# A minibinder against the C-terminal strands of LptC

The binder in this study covered a surface near the C-terminus of the periplasmic lipopolysaccharide export protein LptC from an unclassified Gemmatimonadota bacterium. That surface consisted of β-strands and short loops, offering exposed backbone, glycines, a few hydrophobic side chains and several arginines. Nothing here rests on measurement: every structure and every effect on binding was predicted.

Target sequence: MQVFQQTCDSCDQLMIALKQNMTKEGVRQAYLEADSAFIYETRGHVDLTNIRVTFYSQTGAQTSVLTARGGSYNMRTNVMDARGNVVVVRSDGGRLTTSHLIYDQPRNEVKTDSAYTYVSAEREVQGSGFVSDPSFQNITSRNLRGRAGGFTLPNQ

Starting binder, 63 residues: MERVDIELPKDASDYADPNLVFSTLNEIMEEKGYKAVEFEAEVVKVGGKKYLVILFREIPLNQ

This is the structural model for those sequences.
Amino acid sequence: MQVFQQTCDSCDQLMIALKQNMTKEGVRQAYLEADSAFIYETRGHVDLTNIRVTFYSQTGAQTSVLTARGGSYNMRTNVMDARGNVVVVRSDGGRLTTSHLIYDQPRNEVKTDSAYTYVSAEREVQGSGFVSDPSFQNITSRNLRGRAGGFTLPNQ
Amino acid sequence: MERVDIELPKDASDYADPNLVFSTLNEIMEEKGYKAVEFEAEVVKVGGKKYLVILFREIPLNQ
Repeated sequence: MQVFQQTCDSCDQLMIALKQNMTKEGVRQAYLEADSAFIYETRGHVDLTNIRVTFYSQTGAQTSVLTARGGSYNMRTNVMDARGNVVVVRSDGGRLTTSHLIYDQPRNEVKTDSAYTYVSAEREVQGSGFVSDPSFQNITSRNLRGRAGGFTLPNQ
Repeated sequence: MERVDIELPKDASDYADPNLVFSTLNEIMEEKGYKAVEFEAEVVKVGGKKYLVILFREIPLNQ
């Protein structure tokens, strides 16, 4: 296992090019990548920069990918917080954007209390928060609004 | 704005389910001949019951 030298003023450890499987009961639920991780062992806290989280189905298929400018990870609860241009792209092409998203690994949930937009080939929605599984099969939304239809023009 | 209310089970989420909203709107759009609508949806509690309230209107297609 690689051991990094102390290279940060206020953290216990700095890791570059972090890669971490997130597994529950023997099944990988997600794969976390980050450009850097600032580890604070006393607090059980990790600050992350430029994150990418790949989510998986129970059969191991990739279901969605999250990217963000940064975030944090609570080592004691296994809850991840993503902030800054959060984008989630589903494997079917649906795209969600928000400023802040929480991935609660024990519950296998993604959620936000922030405004979000979701766009796919057939749907355009916005809301002020949601709770969902990482593949967005079981979503619930606060202040849901959007557009249905309108993608087939009469002269096409 | 047109409105439709859907009574929900007592244990349903206090947040709107987009799948229920879209399935409801698609059914209404087919019945009424609407090509596109814009909508707002919210779960409300009235008299101890939960309702999904959907407000919608036809969008003119003018591209």

All residues numbered above 100 belong to the target, and the others to the binder. At the start, the binder's second strand paired with the target's backbone, V37 with A148, F39 with G146 and A41 with L144. Its first helix lay alongside, touching R123, V125, I139, L144 and A148, and the preceding loop met T140 through R142. Each variant was made from, and compared with, the best design so far, called the reference.

## F39W

Variant F39W gave a predicted loss of affinity. In the binder's second strand, F39 lay across target residues L144 through R147. Tryptophan kept these contacts and the backbone hydrogen bond to G146, but the binder's V21 and A41 no longer packed against L144. The larger ring may have crowded its neighbours.

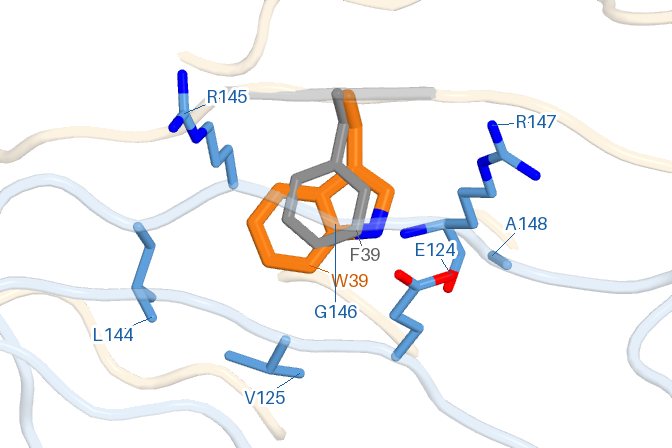
F39W beside target residues V125 and L144 through A148, with the old side chain gray, the new one orange and the target blue. Only one of the repeated predictions is pictured each time, with dashes for its possible hydrogen bonds; the description keeps to bonds found in a majority of the models.

## F39S

The computed binding call for F39S was a large loss. With serine replacing the ring that had covered L144 through R147, the binder could not be placed reliably on the target. Glycine leaves a strand's surface open, so a small polar side chain probably left the space over G146 unfilled.

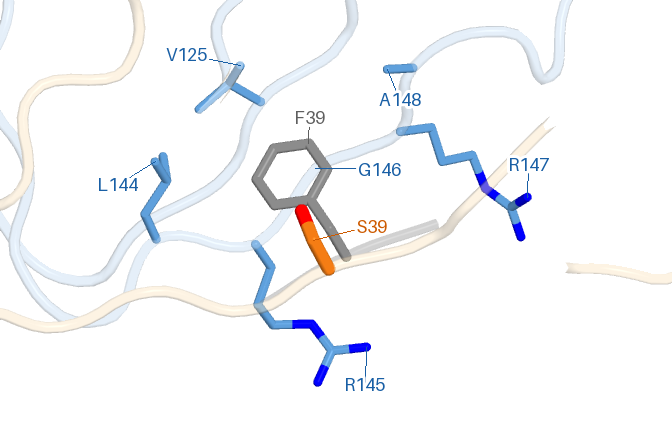
F39S near target residues L144, G146 and R147.

## L25K

Given L25K, the model expected greatly diminished binding. L25, in the first helix, had rested against the target's A148, whereas the lysine variant yielded no trustworthy complex. A charge is costly to bury against a methyl group, and it may also have disturbed the binder's own fold.

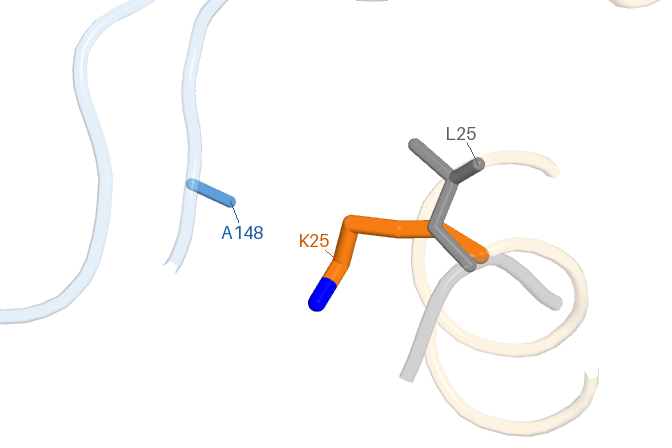
L25K beside target residue A148.

## E42N

E42N appeared to leave predicted affinity higher. Glutamate at this second-strand position had only grazed the target's N143. Asparagine packed against it and hydrogen-bonded to both its side chain and its backbone, although contacts from S13 to T140 and from A41 to L144 lapsed. The shorter, neutral amide, able to donate as well as accept hydrogen bonds, seemed the better match. This variant became the reference.

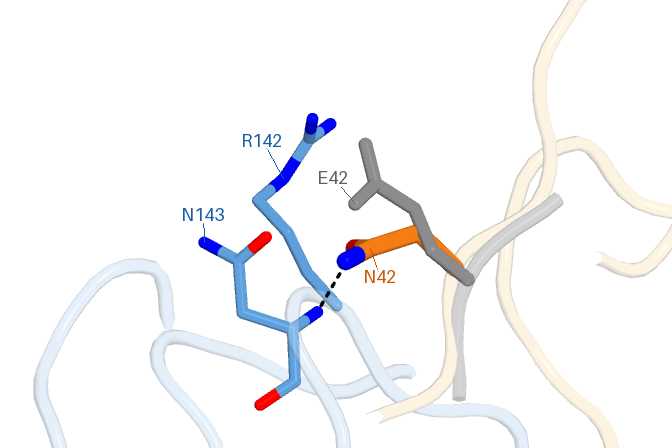
E42N beside target residues R142 and N143.

## F39V and E40Q

Together, F39V and E40Q produced a large predicted loss. Valine kept the backbone bond but touched only G146, while glutamine lay against R145 as glutamate had. Some contacts returned elsewhere, but V21 left L144, L25 left A148, and K35 lost its backbone bond to G150. Both the missing ring and the missing negative charge near an arginine could have contributed.

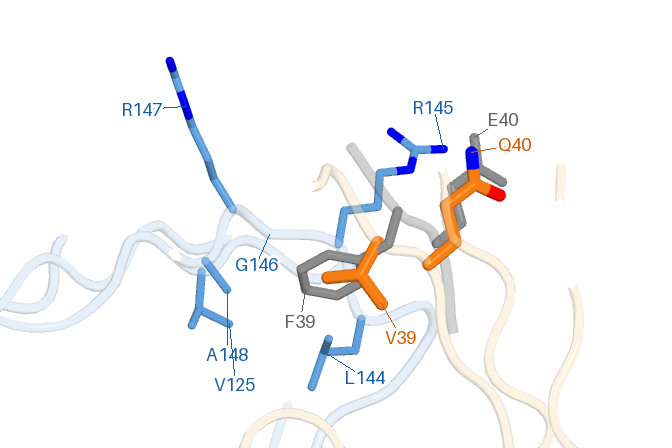
F39V and E40Q along target residues L144 through A148.

## A16K and N19Y

The prediction for A16K with N19Y was a severe loss of binding. In the loop, A16 had bonded to the backbone of the target's S141 and touched L144; in the helix, N19 had hydrogen-bonded to R123. No dependable bound arrangement emerged with the larger side chains, so neither substitution could be singled out.

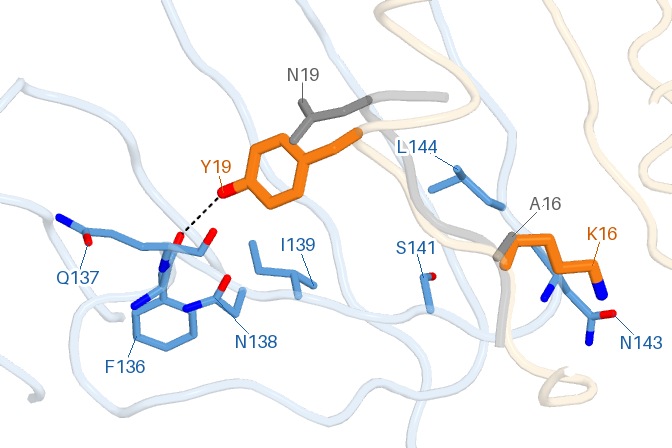
A16K and N19Y near target residues Q137, I139, S141 and L144.

## F39L

With F39L, the model expected much weaker binding. Leucine retained the backbone bond and contact with G146 and R147, but did not reach L144 or R145. A41 regained L144, while L25 lost A148. Hydrophobicity alone seemed insufficient: a flat phenyl ring apparently covered this strand better than a branched chain.

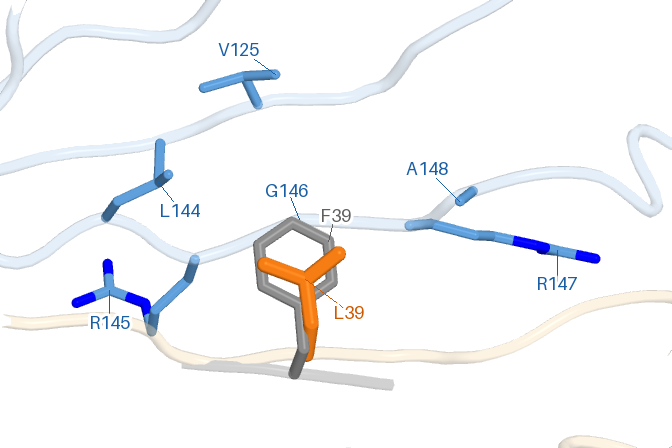
F39L against target residues L144 through R147.

## A16D

A16D seemed to leave predicted affinity about where it was. Aspartate kept alanine's backbone bond to S141 and contact with L144, and added hydrogen bonds to the target's backbone at N143 and L144. Meanwhile, N42 lost its bond to the N143 backbone and E40 began bonding to N143. Polar partners may simply have been exchanged, and the reference kept A16.

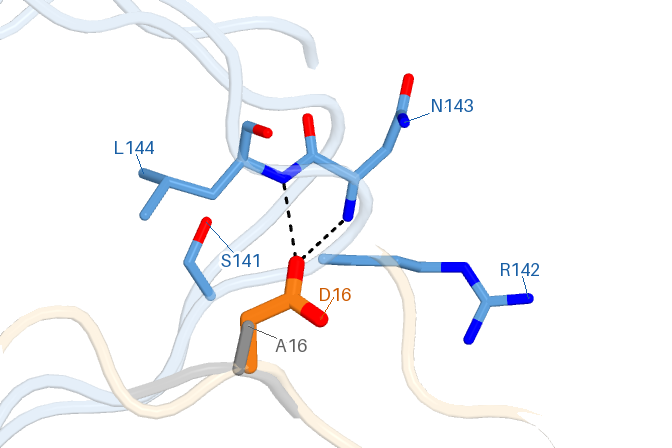
A16D beside target residues S141 through L144.

## Y15R and K35Q

The variant combining Y15R and K35Q brought a predicted gain. The loop tyrosine had touched the target's F130, V131 and T140 through R142, hydrogen-bonding to R142. Arginine packed against V131, T140 and S141 and hydrogen-bonded to T140, despite lying near the like charge of R142. At position 35, also in a loop, glutamine preserved lysine's backbone bond to G150. S13 regained T140, and N42 kept only its bond to the N143 backbone.

The new bond to T140 may have helped, as may the removal of a lysine facing an arginine-rich target, but their effects were not separated. Both substitutions entered the reference.

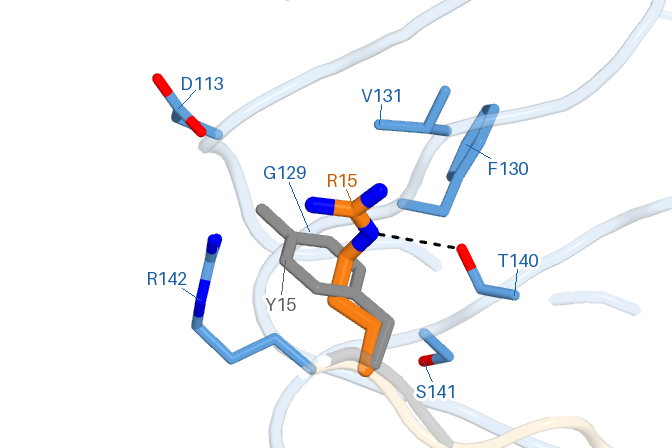
Y15R among target residues F130, V131, T140, S141 and R142.

## N42G

For N42G, the predicted call was a large loss. Glycine gave up the hydrogen bond to the N143 backbone and made no lasting contact with the target, and R15 lost its bond to T140. Besides removing the amide, glycine may have loosened the binder's strand.

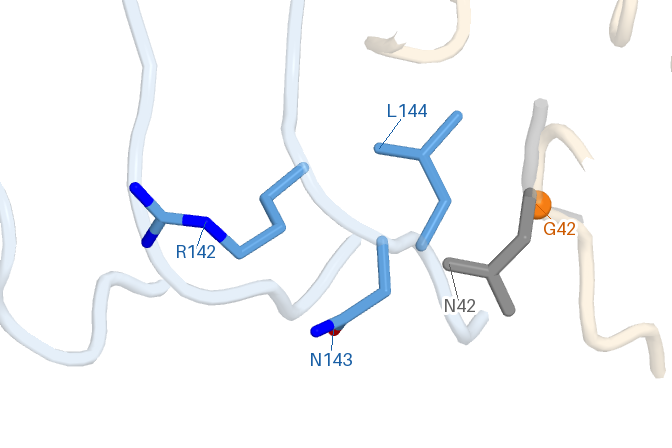
N42G near target residues R142, N143 and L144.

## N42F

Given N42F, the model expected sharply diminished binding. The ring only brushed R142 and N143 and could not replace asparagine's hydrogen bond. A16 lost L144, and R15 switched from T140 to the backbone of G129. Bulk apparently offered little at this polar site.

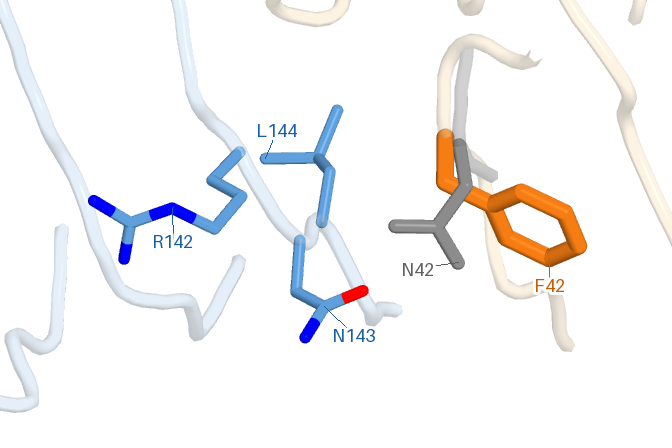
N42F beside target residues R142 and N143.

## R15H and Q35M

R15H with Q35M appeared to leave predicted affinity far lower. Histidine touched T140 through R142 but lacked arginine's contact with V131 and hydrogen bond to T140. Methionine kept the backbone bond to G150. The visible losses were at position 15, suggesting that reach mattered there, though Q35M could also have contributed.

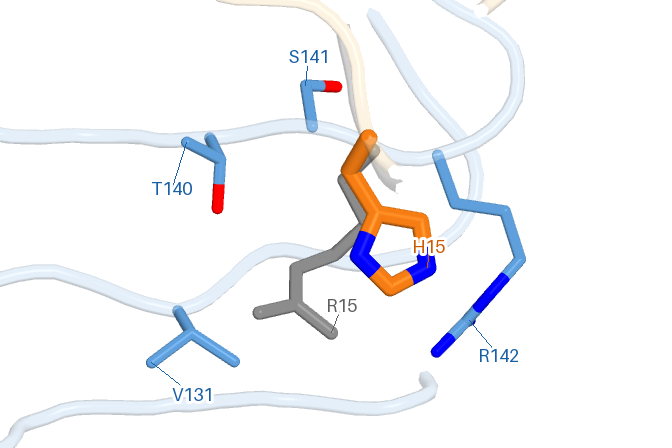
R15H near target residues V131, T140, S141 and R142.

## A16I and N42E

The pairing of A16I and N42E led to a predicted loss. Isoleucine kept alanine's interactions and also touched N143, but the restored glutamate lost the bond to the N143 backbone and found no stable partner. S13 left T140, and R15 lost V131 and its bond to T140. This fitted the earlier preference for N42, without revealing isoleucine's own effect.

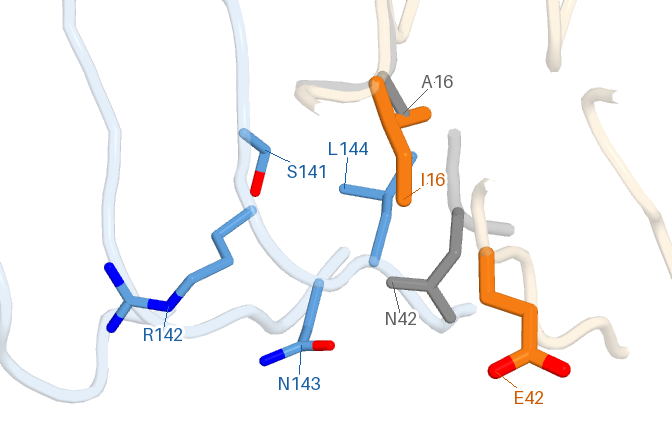
A16I and N42E beside target residues S141 through L144.

## N42Y

The modelled verdict on N42Y was a large loss of binding. Like phenylalanine, tyrosine merely skimmed R142 and N143, and its hydroxyl did not restore the bond to the N143 backbone. Again A16 lost L144 and R15 turned from T140 to G129; S13 also left T140. Both rings seemed to unsettle the nearby binder loop.

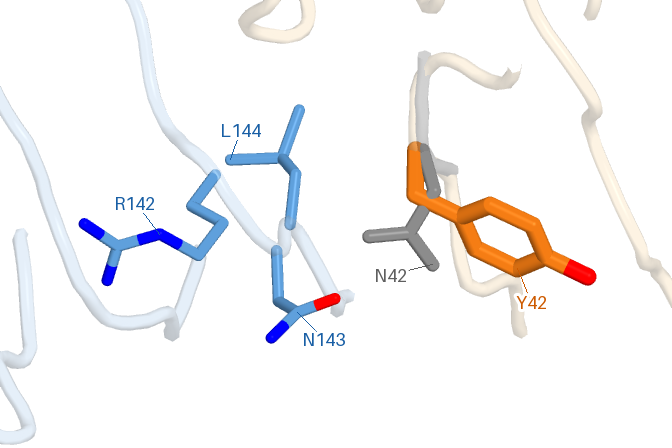
N42Y beside target residues R142 and N143.

## P18F

With P18F, the model expected improved binding. Proline, in the first helix, had touched the target's I139 and L144. Phenylalanine also reached V125 and S141 and formed a backbone hydrogen bond with I139. N19 traded R123 for the backbone of Q137 and F39 reached V125, while S13 lost T140 and L25 lost A148. The gain plausibly came from filling a hydrophobic patch and supplying the backbone NH that proline lacks. This variant became the reference.

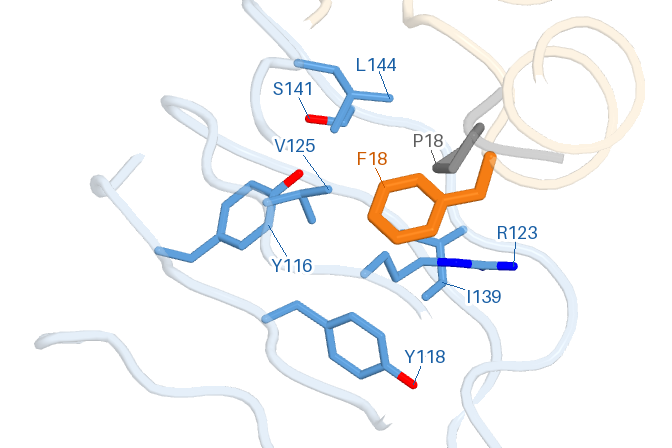
P18F among target residues V125, I139, S141 and L144.

## F18M

F18M seemed to leave predicted affinity essentially unchanged. Methionine kept V125, I139, L144 and the backbone bond, touching R123 instead of S141. N19 again bonded to R123, and L25 returned to A148. Unlike position 39, this site apparently accepted a flexible hydrophobic chain in place of a ring. The reference retained F18.

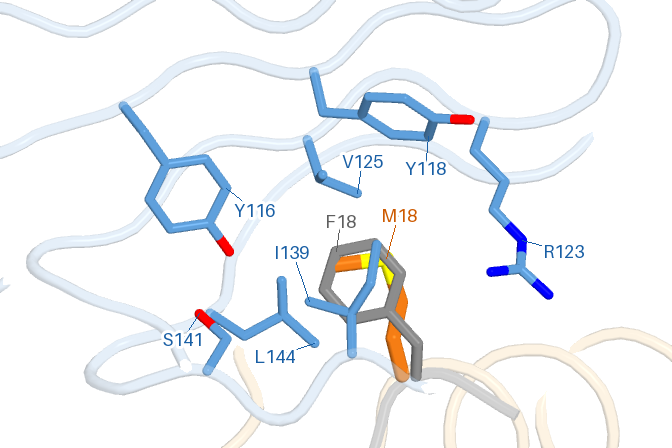
F18M among target residues R123, V125, I139 and L144.

## A16M and L61T

Combining A16M with L61T gave a predicted loss. Methionine kept alanine's interactions and added R142 and N143, but F18 lost S141, A41 lost L144, and N42 lost its bond to the N143 backbone. In the binder's C-terminal loop, threonine gave up leucine's contact with G150. Crowding at position 16, the shorter side chain at 61, or both could have been responsible.

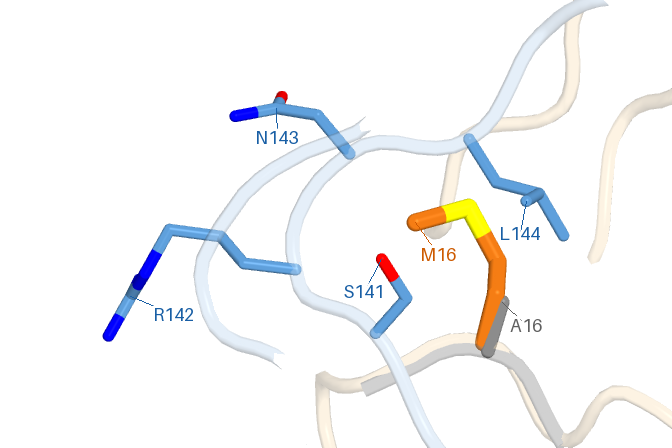
A16M beside target residues S141 through L144.

## The resulting design

The best design carried Y15R, P18F, K35Q and E42N. It was predicted to bind far better than the starting binder, with a confidently modelled interface.

Final sequence: MERVDIELPKDASDRADFNLVFSTLNEIMEEKGYQAVEFEANVVKVGGKKYLVILFREIPLNQ

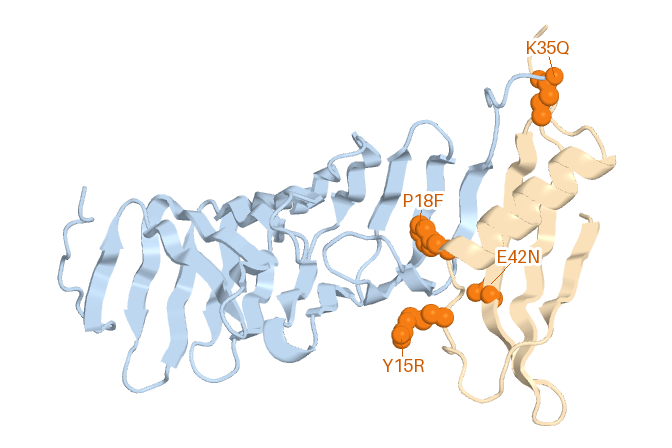
The final complex, with the target pale blue, the binder pale orange and the side chains that differ from the start as orange spheres.

## What this target wants from a binder

The predictions favored a binder strand paired with the target's backbone from L144 to G150, supported by backbone bonds from binder positions 16 and 18 to S141 and I139. Over G146, they favored phenylalanine at position 39, ahead of tryptophan and well ahead of leucine or serine. The V125, I139 and L144 patch suited a sizeable hydrophobic residue at 18, either phenylalanine or methionine. Beside N143, asparagine at 42 was preferred to glutamate, glycine and the aromatic rings tried.

Arginine at 15, reaching V131 and T140, was favored together with glutamine at 35, though only as a pair. Position 16 accepted alanine or aspartate; larger residues appeared only in double substitutions, each predicted to weaken binding. The predictions also argued against lysine in place of L25 near A148, and against added bulk that cost neighbouring residues their hold on L144.